# A helical minibinder against Asgard translation initiation factor 2 subunit beta

The target is the beta subunit of translation initiation factor 2 from an Asgard group archaeon, or possibly one domain of it. The binding site combines a largely hydrophobic helical face, edged with charged residues, and neighbouring loops that offer cysteines, glutamates and exposed backbone.

Target sequence: MSNYEELLKRAREQLPEKIFEKSRFDPPKPDVVIEGNRSFFQNWHQVVTALNRDENHLLKFLTKELATSANIEGQRAVFSGKHNRGTMIDLLNRYMKEYVICSECGKPDTHLVKEDRINFLVCEACGARDSVKSV

The binder is a 76-residue miniprotein that meets this surface with two helices.

Starting binder sequence: SIPAIMRKEKEDRVTYHLIKGYIKRERERIRGAGGRMSEREKRALFASHDRTEAIADEAYRGMKIHFAREFAAAAQ

The predicted pose of the binder on its target:
Amino acid sequence: MSNYEELLKRAREQLPEKIFEKSRFDPPKPDVVIEGNRSFFQNWHQVVTALNRDENHLLKFLTKELATSANIEGQRAVFSGKHNRGTMIDLLNRYMKEYVICSECGKPDTHLVKEDRINFLVCEACGARDSVKSV
Amino acid sequence: SIPAIMRKEKEDRVTYHLIKGYIKRERERIRGAGGRMSEREKRALFASHDRTEAIADEAYRGMKIHFAREFAAAAQ
């Protein structure tokens, strides 16, 4: 074991092991129903709450990626056009990877900040700050 | 192999930053405790965190040297 490894191990042993555990983050999958030329994200509020992100930020991301419009109706979001469940799942996964999950430590304990017209994803667990695109 | 060296470097760098993040949050908690914690208790916790941070910072300095050598050797 290299000298640095021994030192790092000693420092780590002074701290609660839970801070080094990989977090489990498993939000609900989108529940999508298509009726006519509209797609209903039925469990919208449940998903937004699980992500702990701004509702309009996620809505803007989805509408931009789908090239469509949407409105929030109580607990659900209604999108123009036929957008199947698989498409919504793929977009939600992309949103999480880009705007929720820390690329360094993999923990979801993050928040978005804007400084000097640049958006950052700030990790509360490891302190990483990564620039992200505006939605 | 280079991919294995890169994985190890990332894992240990992340460990270091998690240590630094935890100690930062603990210092903030201790400063915010006010009268709930005696000055003697605050000093003891700060001293403990200072020792742990010093060890972690030394590990990080050695880590940078170690991986610079590892990548140089792998490039030959």
């Amino acid at each position: 074991m290299s000298n640095y490894e021994e030192l790092l191990k000693r420092a780590r042993e002074q701290l609660p092991e839970k801070i080094f555990e990989k977090s489990r983050f498993d939000p609900p999958k989108p529940d999508v129903v298509i009726e006519g030329n509209r797609s209903f994200f039925q469990n919208w509020h449940q998903v937004v709450t699980a992500l702990n992100r701004d509702e309009n930020h996620l809505l803007k991301f989805l509408t931009k990626e789908l090239a469509t419009s949407a409105n929030i109706e109580g607990q659900r979001a209604v999108f123009s056009g036929k957008h199947n469940r698989g498409t919504m799942i793929d977009l939600l996964n992309r949103y999480m990877k880009e705007y929720v999950i820390c690329s360094e430590c993999g923990k979801p304990d993050t928040h978005l900040v804007k400084e000097d017209r640049i958006n950052f994803l700030v990790c509360e667990a490891c302190g990483a700050r990564d620039s992200v695109k505006s939605v | 192999s280079i991919p294995a060296i890169m994985r190890k470097e990332k894992e240990d760098r992340v460990t270091y930053h998690l240590i630094k993040g935890y100690i930062k949050r603990e210092r903030e908690r201790i400063r915010g405790a006010g009268g709930r914690m005696s000055e003697r208790e605050k000093r003891a916790l700060f001293a403990s965190h200072d020792r742990t941070e010093a060890i972690a910072d030394e590990a990080y300095r050695g880590m940078k040297i170690h991986f610079a050598r590892e990548f140089a050797a792998a490039a030959q």

Binder helix 1 spans both parts of the site, from target Tyr4, Leu8 and Phe20 to the loops around target Glu104 and Cys126. Helix 2 lies along the target helix between Tyr4 and Gln14. All structures and effects described here are computed predictions, untested by experiment. Each mutant is compared with the parent sequence, meaning the best design up to that point.

## 1. p.Asp12Glu

With p.Asp12Glu, the predicted hold of the binder on the target is essentially unchanged. In helix 1, Asp12 hydrogen-bonds to target Tyr4 and rests against Tyr4 and Leu8. The longer glutamate keeps the packing but loses the hydrogen bond, and its negative charge still sits near target Glu5. That bond therefore appears dispensable. The parent sequence keeps Asp12.

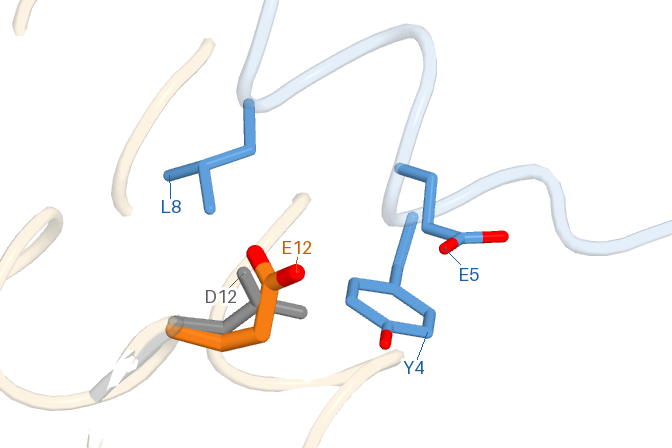
The p.Asp12Glu substitution, with the old side chain in gray, the new one in orange and target Tyr4, Glu5 and Leu8 in blue. These views use one predicted model apiece and draw its polar contacts as dashes; the text goes by what most predictions agree on, which may be fewer bonds.

## 2. p.Ile19Phe

In the model, the p.Ile19Phe mutant seems to bind less strongly than the parent sequence. Binder Ile19, in helix 1, nestles among target Ala11, Arg12, Leu15 and Phe20. Phenylalanine retains only Leu15, and binder Ile55 also parts from target Ala11. The flat, rigid ring probably fits this hollow less well than a branched aliphatic group. Ile19 stays.

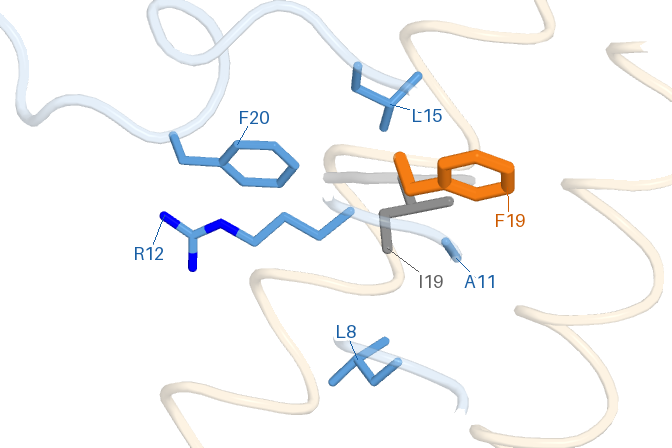
Binder p.Ile19Phe among target Leu8, Ala11, Arg12, Leu15 and Phe20.

## 3. p.Met63Ala

The p.Met63Ala substitution is predicted to leave an about equally good binder. Methionine and alanine at this helix 2 position both touch target Tyr4, suggesting that the long side chain is unnecessary. Elsewhere, binder Thr52 gains contact with target Leu15, and binder Asp12 is no longer close to target Glu5, without evident net benefit. Met63 is retained.

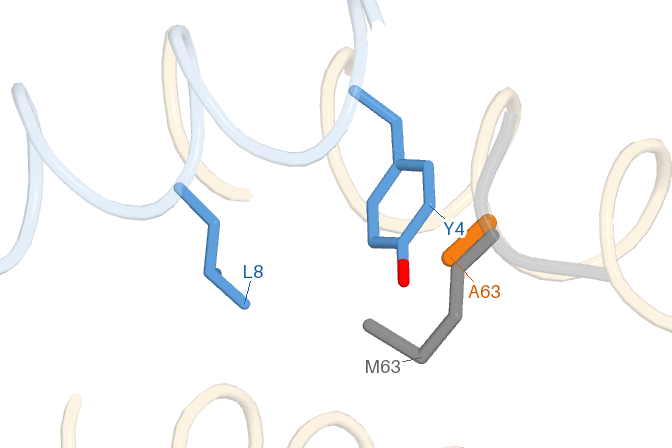
Binder p.Met63Ala beside target Tyr4 and Leu8.

## 4. p.His66Ser

With p.His66Ser, the modelled grip on the target stays much the same. His66 lies a turn further along helix 2 and also leans on target Tyr4. Serine preserves that contact despite its small size, so the imidazole ring seems to add little. The substitution is not carried forward.

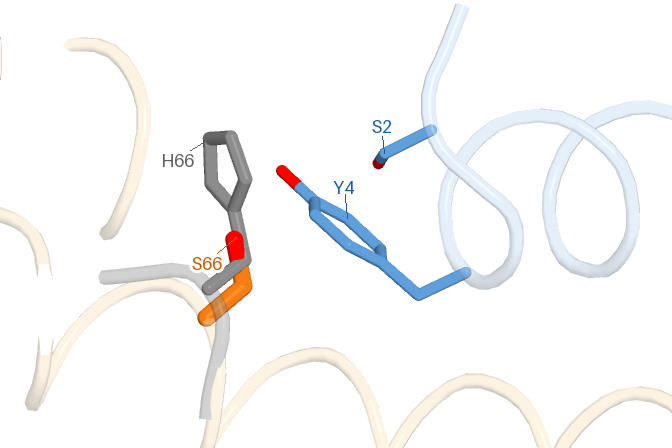
Binder p.His66Ser with target Ser2 and Tyr4.

## 5. p.Arg25Trp

The p.Arg25Trp mutant is expected to bind about as strongly as the parent sequence. From helix 1, Arg25 donates hydrogen bonds to the backbone of target Glu124 and Ala125. Tryptophan merely grazes Glu124, and binder Leu18 loses touch with target Cys126. The contacts do not explain why these losses are tolerated. Arg25 remains.

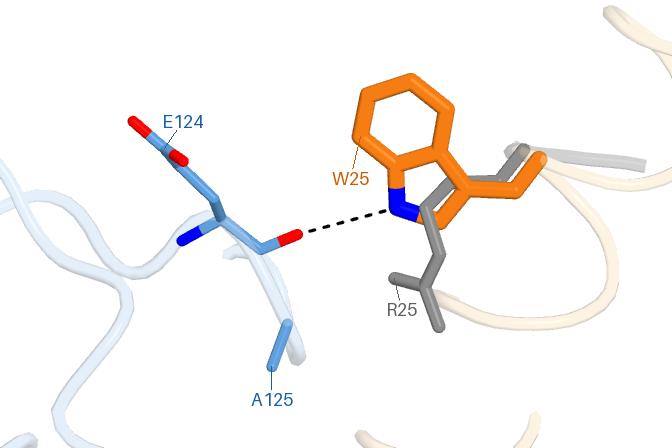
Binder p.Arg25Trp next to target Glu124 and Ala125.

## 6. p.Ala56Leu

The p.Ala56Leu substitution leaves a weaker binder in the prediction. Ala56, in helix 2, only brushes target Ala11. Leucine makes fuller contact there, but binder Lys10 loses its hydrogen bond to the backbone of target Ser103. Added bulk may shift the binder enough to disturb a distant interaction. The parent sequence keeps alanine.

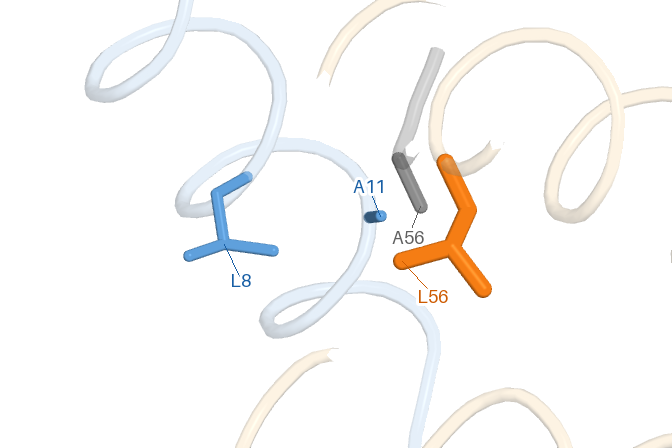
Binder p.Ala56Leu opposite target Leu8 and Ala11.

## 7. p.Tyr22Phe

With p.Tyr22Phe, the computed hold on the target hardly changes. Tyr22 in helix 1 lies against target Leu15, Pro16 and Ile19, and phenylalanine covers the same nonpolar patch. The ring, rather than its hydroxyl group, appears to supply the interaction. Tyr22 stays in place.

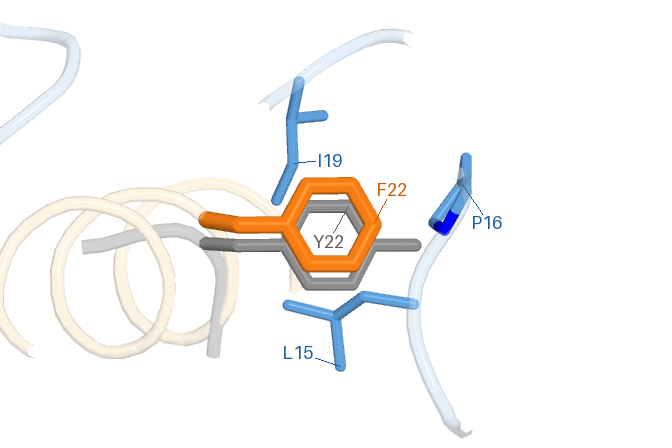
Binder p.Tyr22Phe with target Leu15, Pro16 and Ile19.

## 8. p.His17Arg

The model suggests that the p.His17Arg mutant binds more strongly than the parent sequence. His17, in helix 1, touches only target Cys126. Arginine keeps that contact, extends to target Ala128 and hydrogen-bonds to the backbone of Cys126 and Gly127. Its long chain and guanidinium donors suit exposed carbonyl oxygens, which plausibly accounts for the gain. This mutant becomes the parent sequence.

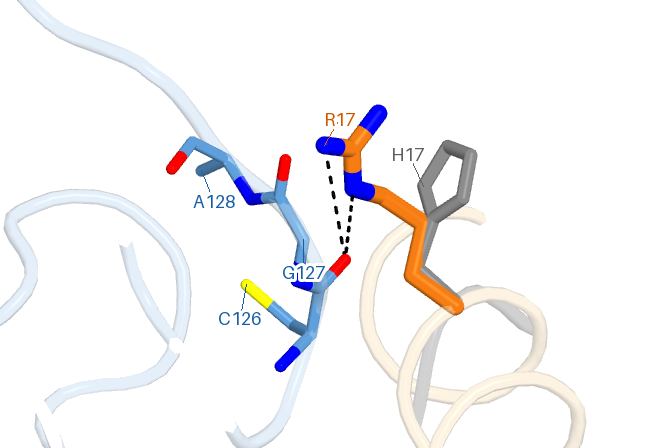
Binder p.His17Arg beside target Cys126, Gly127 and Ala128.

## 9. p.Arg17Phe

The p.Arg17Phe substitution is predicted to make the new parent sequence a weaker binder. Phenylalanine touches target Cys126 but gives up the contact with Ala128 and the hydrogen bonds to the Cys126 and Gly127 backbone. Its contacts resemble those of the earlier histidine, suggesting that this position needs reach and hydrogen-bond donors together. Arg17 is kept.

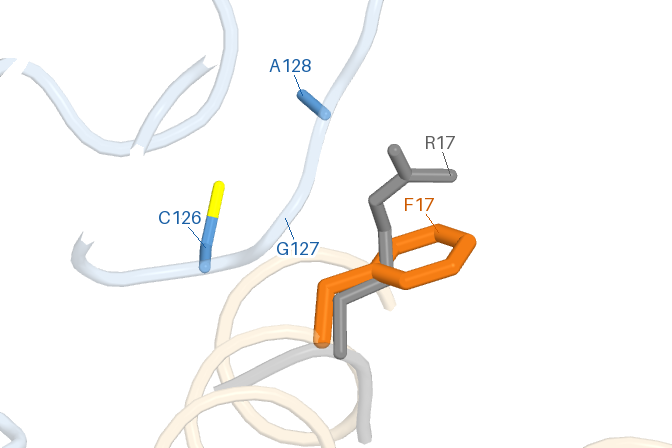
Binder p.Arg17Phe with target Cys126, Gly127 and Ala128.

## 10. p.Lys8Tyr

With p.Lys8Tyr, the predicted hold on the target loosens. Lys8, early in helix 1, forms a salt bridge with target Glu5, whereas the neutral, bulky tyrosine finds no lasting partner on the target. Loss of a polar interaction with that carboxylate is the likely cost. Lys8 is retained.

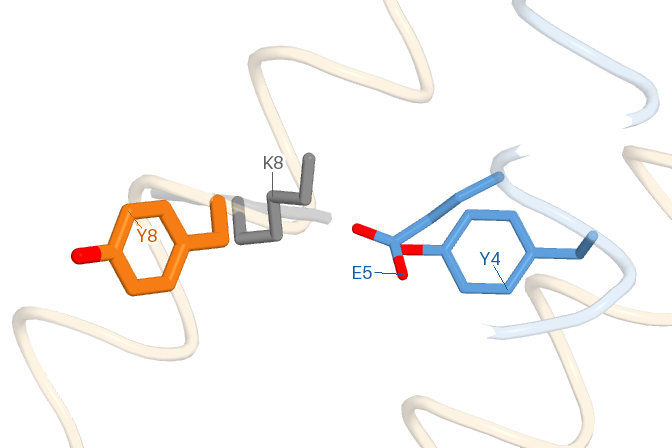
Binder p.Lys8Tyr with target Tyr4 and Glu5.

## 11. p.Leu18Lys

The p.Leu18Lys mutant appears, by computation, to bind less strongly than the parent sequence. In that parent, Leu18 of helix 1 joins the two parts of the site, touching target Phe20 as well as Cys105, Lys107, Ala125 and Cys126. Lysine keeps only Phe20. Binder Arg17 also loses its hydrogen bond to target Cys126 and its contact with Ala128. A charged, unbranched side chain probably suits this mostly nonpolar recess poorly. Leu18 stays.

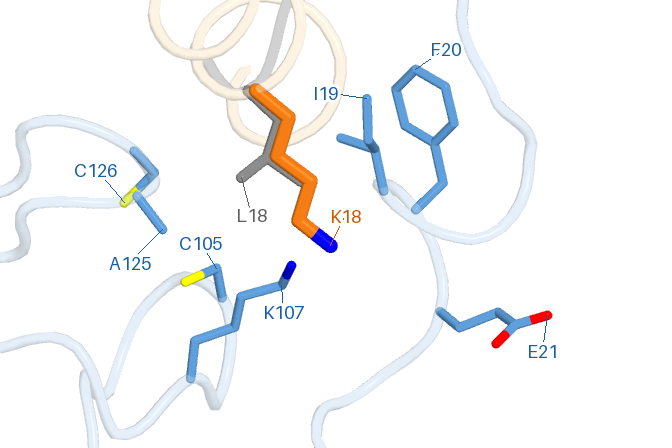
Binder p.Leu18Lys among target Phe20, Cys105, Lys107, Ala125 and Cys126.

## 12. p.Ile55Val

The p.Ile55Val substitution leaves a binder of similar predicted strength. Ile55, in helix 2, rests on target Leu7 and Ala11, and valine reaches both despite having one carbon fewer. Either branched hydrophobic residue seems adequate. The parent sequence keeps Ile55.

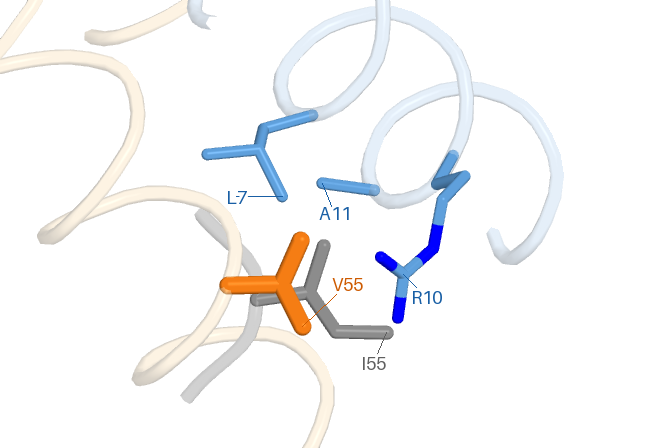
Binder p.Ile55Val facing target Leu7, Arg10 and Ala11.

## 13. p.Lys10Arg

With p.Lys10Arg, the modelled hold on the target weakens. Lys10, in helix 1, hydrogen-bonds to the backbone of target Ser103 and lies along Glu104, while arginine only skims Glu104. Binder Arg17 gains a salt bridge with that glutamate but loses its hydrogen bond to target Cys126, and binder Val14 parts from Glu104. Although charge is conserved, the rearrangement apparently costs more than the new salt bridge returns. Lys10 remains.

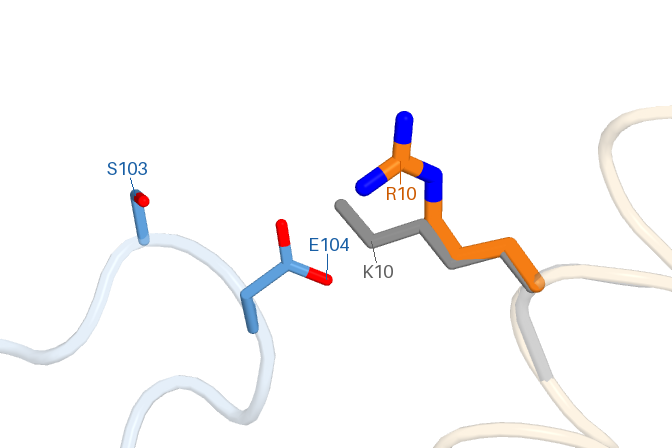
Binder p.Lys10Arg near target Ser103 and Glu104.

## 14. p.Thr15Leu

The p.Thr15Leu mutant is expected to bind less strongly than the parent sequence. Thr15, in helix 1, fits against target Leu8 and Phe20. Leucine keeps both and also reaches target Arg12, but binder Ile19 loses its own contact with Arg12. The larger side chain may crowd its neighbour a helical turn away. Threonine is retained.

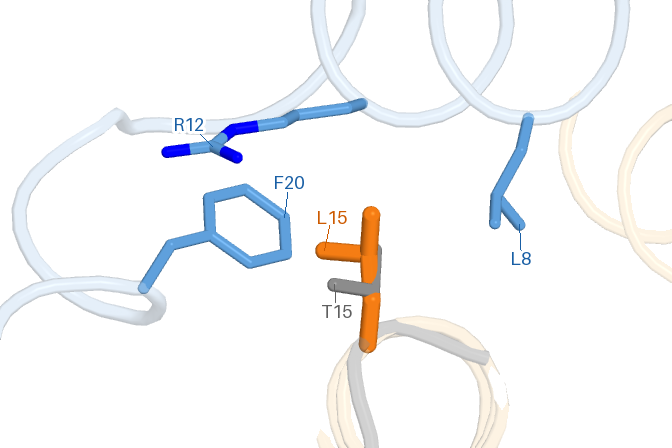
Binder p.Thr15Leu with target Leu8, Arg12 and Phe20.

## 15. p.Leu18Val

The p.Leu18Val substitution is predicted to leave a far weaker binder. Valine touches target Ile19 and Phe20 but loses leucine's contacts with target Cys105, Lys107, Ala125 and Cys126. Binder Arg17 again forfeits its bond to Cys126 and its contact with Ala128, and binder Ile19 separates from target Arg12.

Both lysine and valine lose the loops, so leucine's shape and reach appear to matter, and hydrophobicity alone is insufficient. Valine's lower helix propensity may add to the penalty. Leu18 is kept.

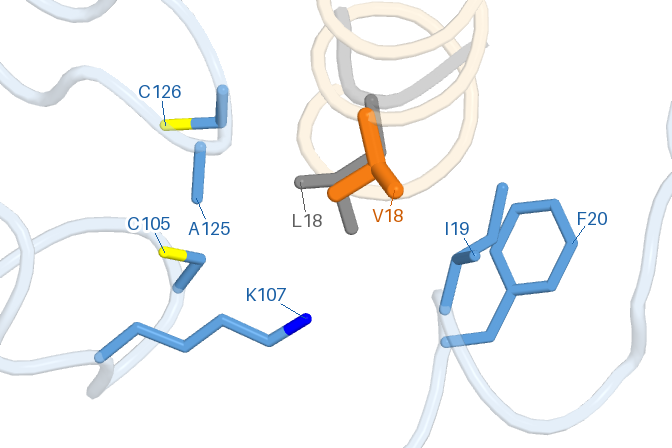
Binder p.Leu18Val among target Ile19, Phe20, Cys105, Lys107, Ala125 and Cys126.

## 16. p.Lys8His

With p.Lys8His, the computed hold on the target is about the same. Histidine replaces the salt bridge to target Glu5 with a hydrogen bond to the same residue. Taken with the tyrosine mutant, this suggests that Glu5 needs a polar partner, though not necessarily a charged one. The parent sequence keeps Lys8.

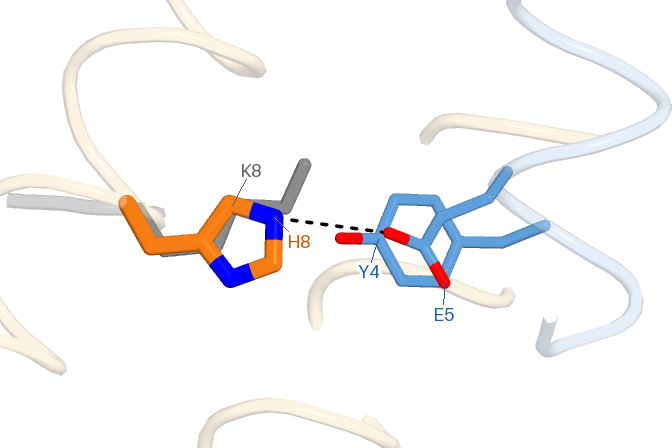
Binder p.Lys8His beside target Tyr4 and Glu5.

## 17. p.Phe67Val

In the model, the p.Phe67Val mutant seems to bind more strongly than the parent sequence. Phe67, in helix 2, leans on target Tyr4, whereas valine makes no persistent contact with the target. Binder Asp12 also ceases to lie near target Glu5. Reduced repulsion might help, but the same separation brings no gain with p.Met63Ala, so the contacts leave this result largely unexplained. The substitution is carried forward.

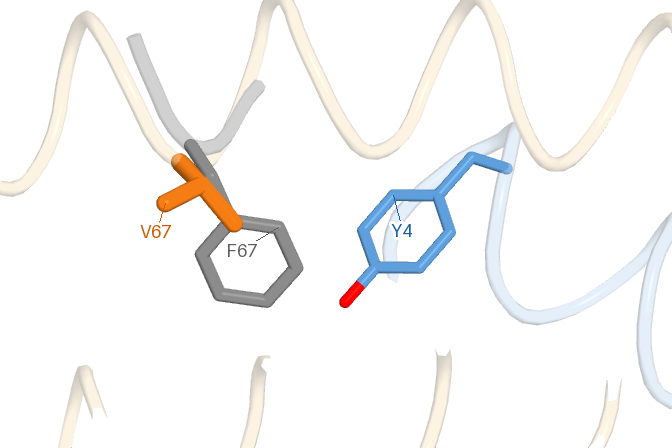
Binder p.Phe67Val with target Tyr4.

## The resulting design

The best design combines p.His17Arg and p.Phe67Val. It is predicted to bind far better than the starting design, and its interface is modelled with confidence.

Final binder sequence: SIPAIMRKEKEDRVTYRLIKGYIKRERERIRGAGGRMSEREKRALFASHDRTEAIADEAYRGMKIHVAREFAAAAQ

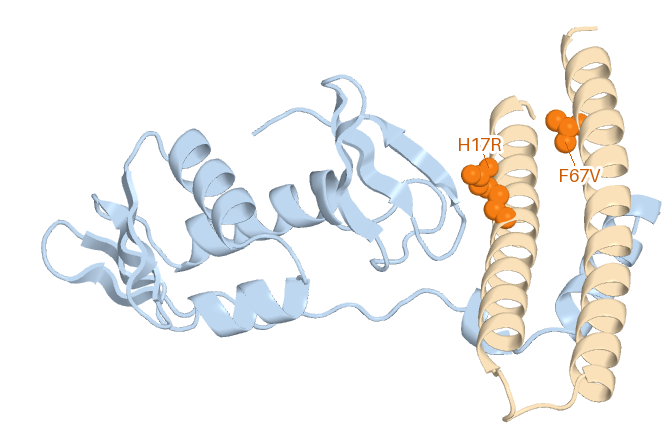
The final complex, with the target in pale blue, the binder in pale orange and the side chains introduced by p.His17Arg and p.Phe67Val as orange spheres.

## What this target wants from a binder

The predictions favor a closely fitted core on binder helix 1. Leucine at position 18 links target Phe20 to the cysteine-bearing loops, isoleucine at 19 fills the adjacent hollow, and a compact threonine at 15 leaves it room. Either tyrosine or phenylalanine serves at 22.

Around this core, they favor arginine at binder position 17 to reach the backbone of target Cys126 and Gly127, and lysine or histidine at 8 to engage target Glu5. Lysine is preferred to arginine at binder position 10, although its contacts do not persist in the final model.

On helix 2, smaller side chains are individually tolerated at 55, 63 and 66, and valine is preferred to phenylalanine at 67. The predictions argue against extra bulk at binder positions 15 and 56, phenylalanine at 17 or 19, tyrosine at 8, and a charged or, above all, a shorter beta-branched residue at 18.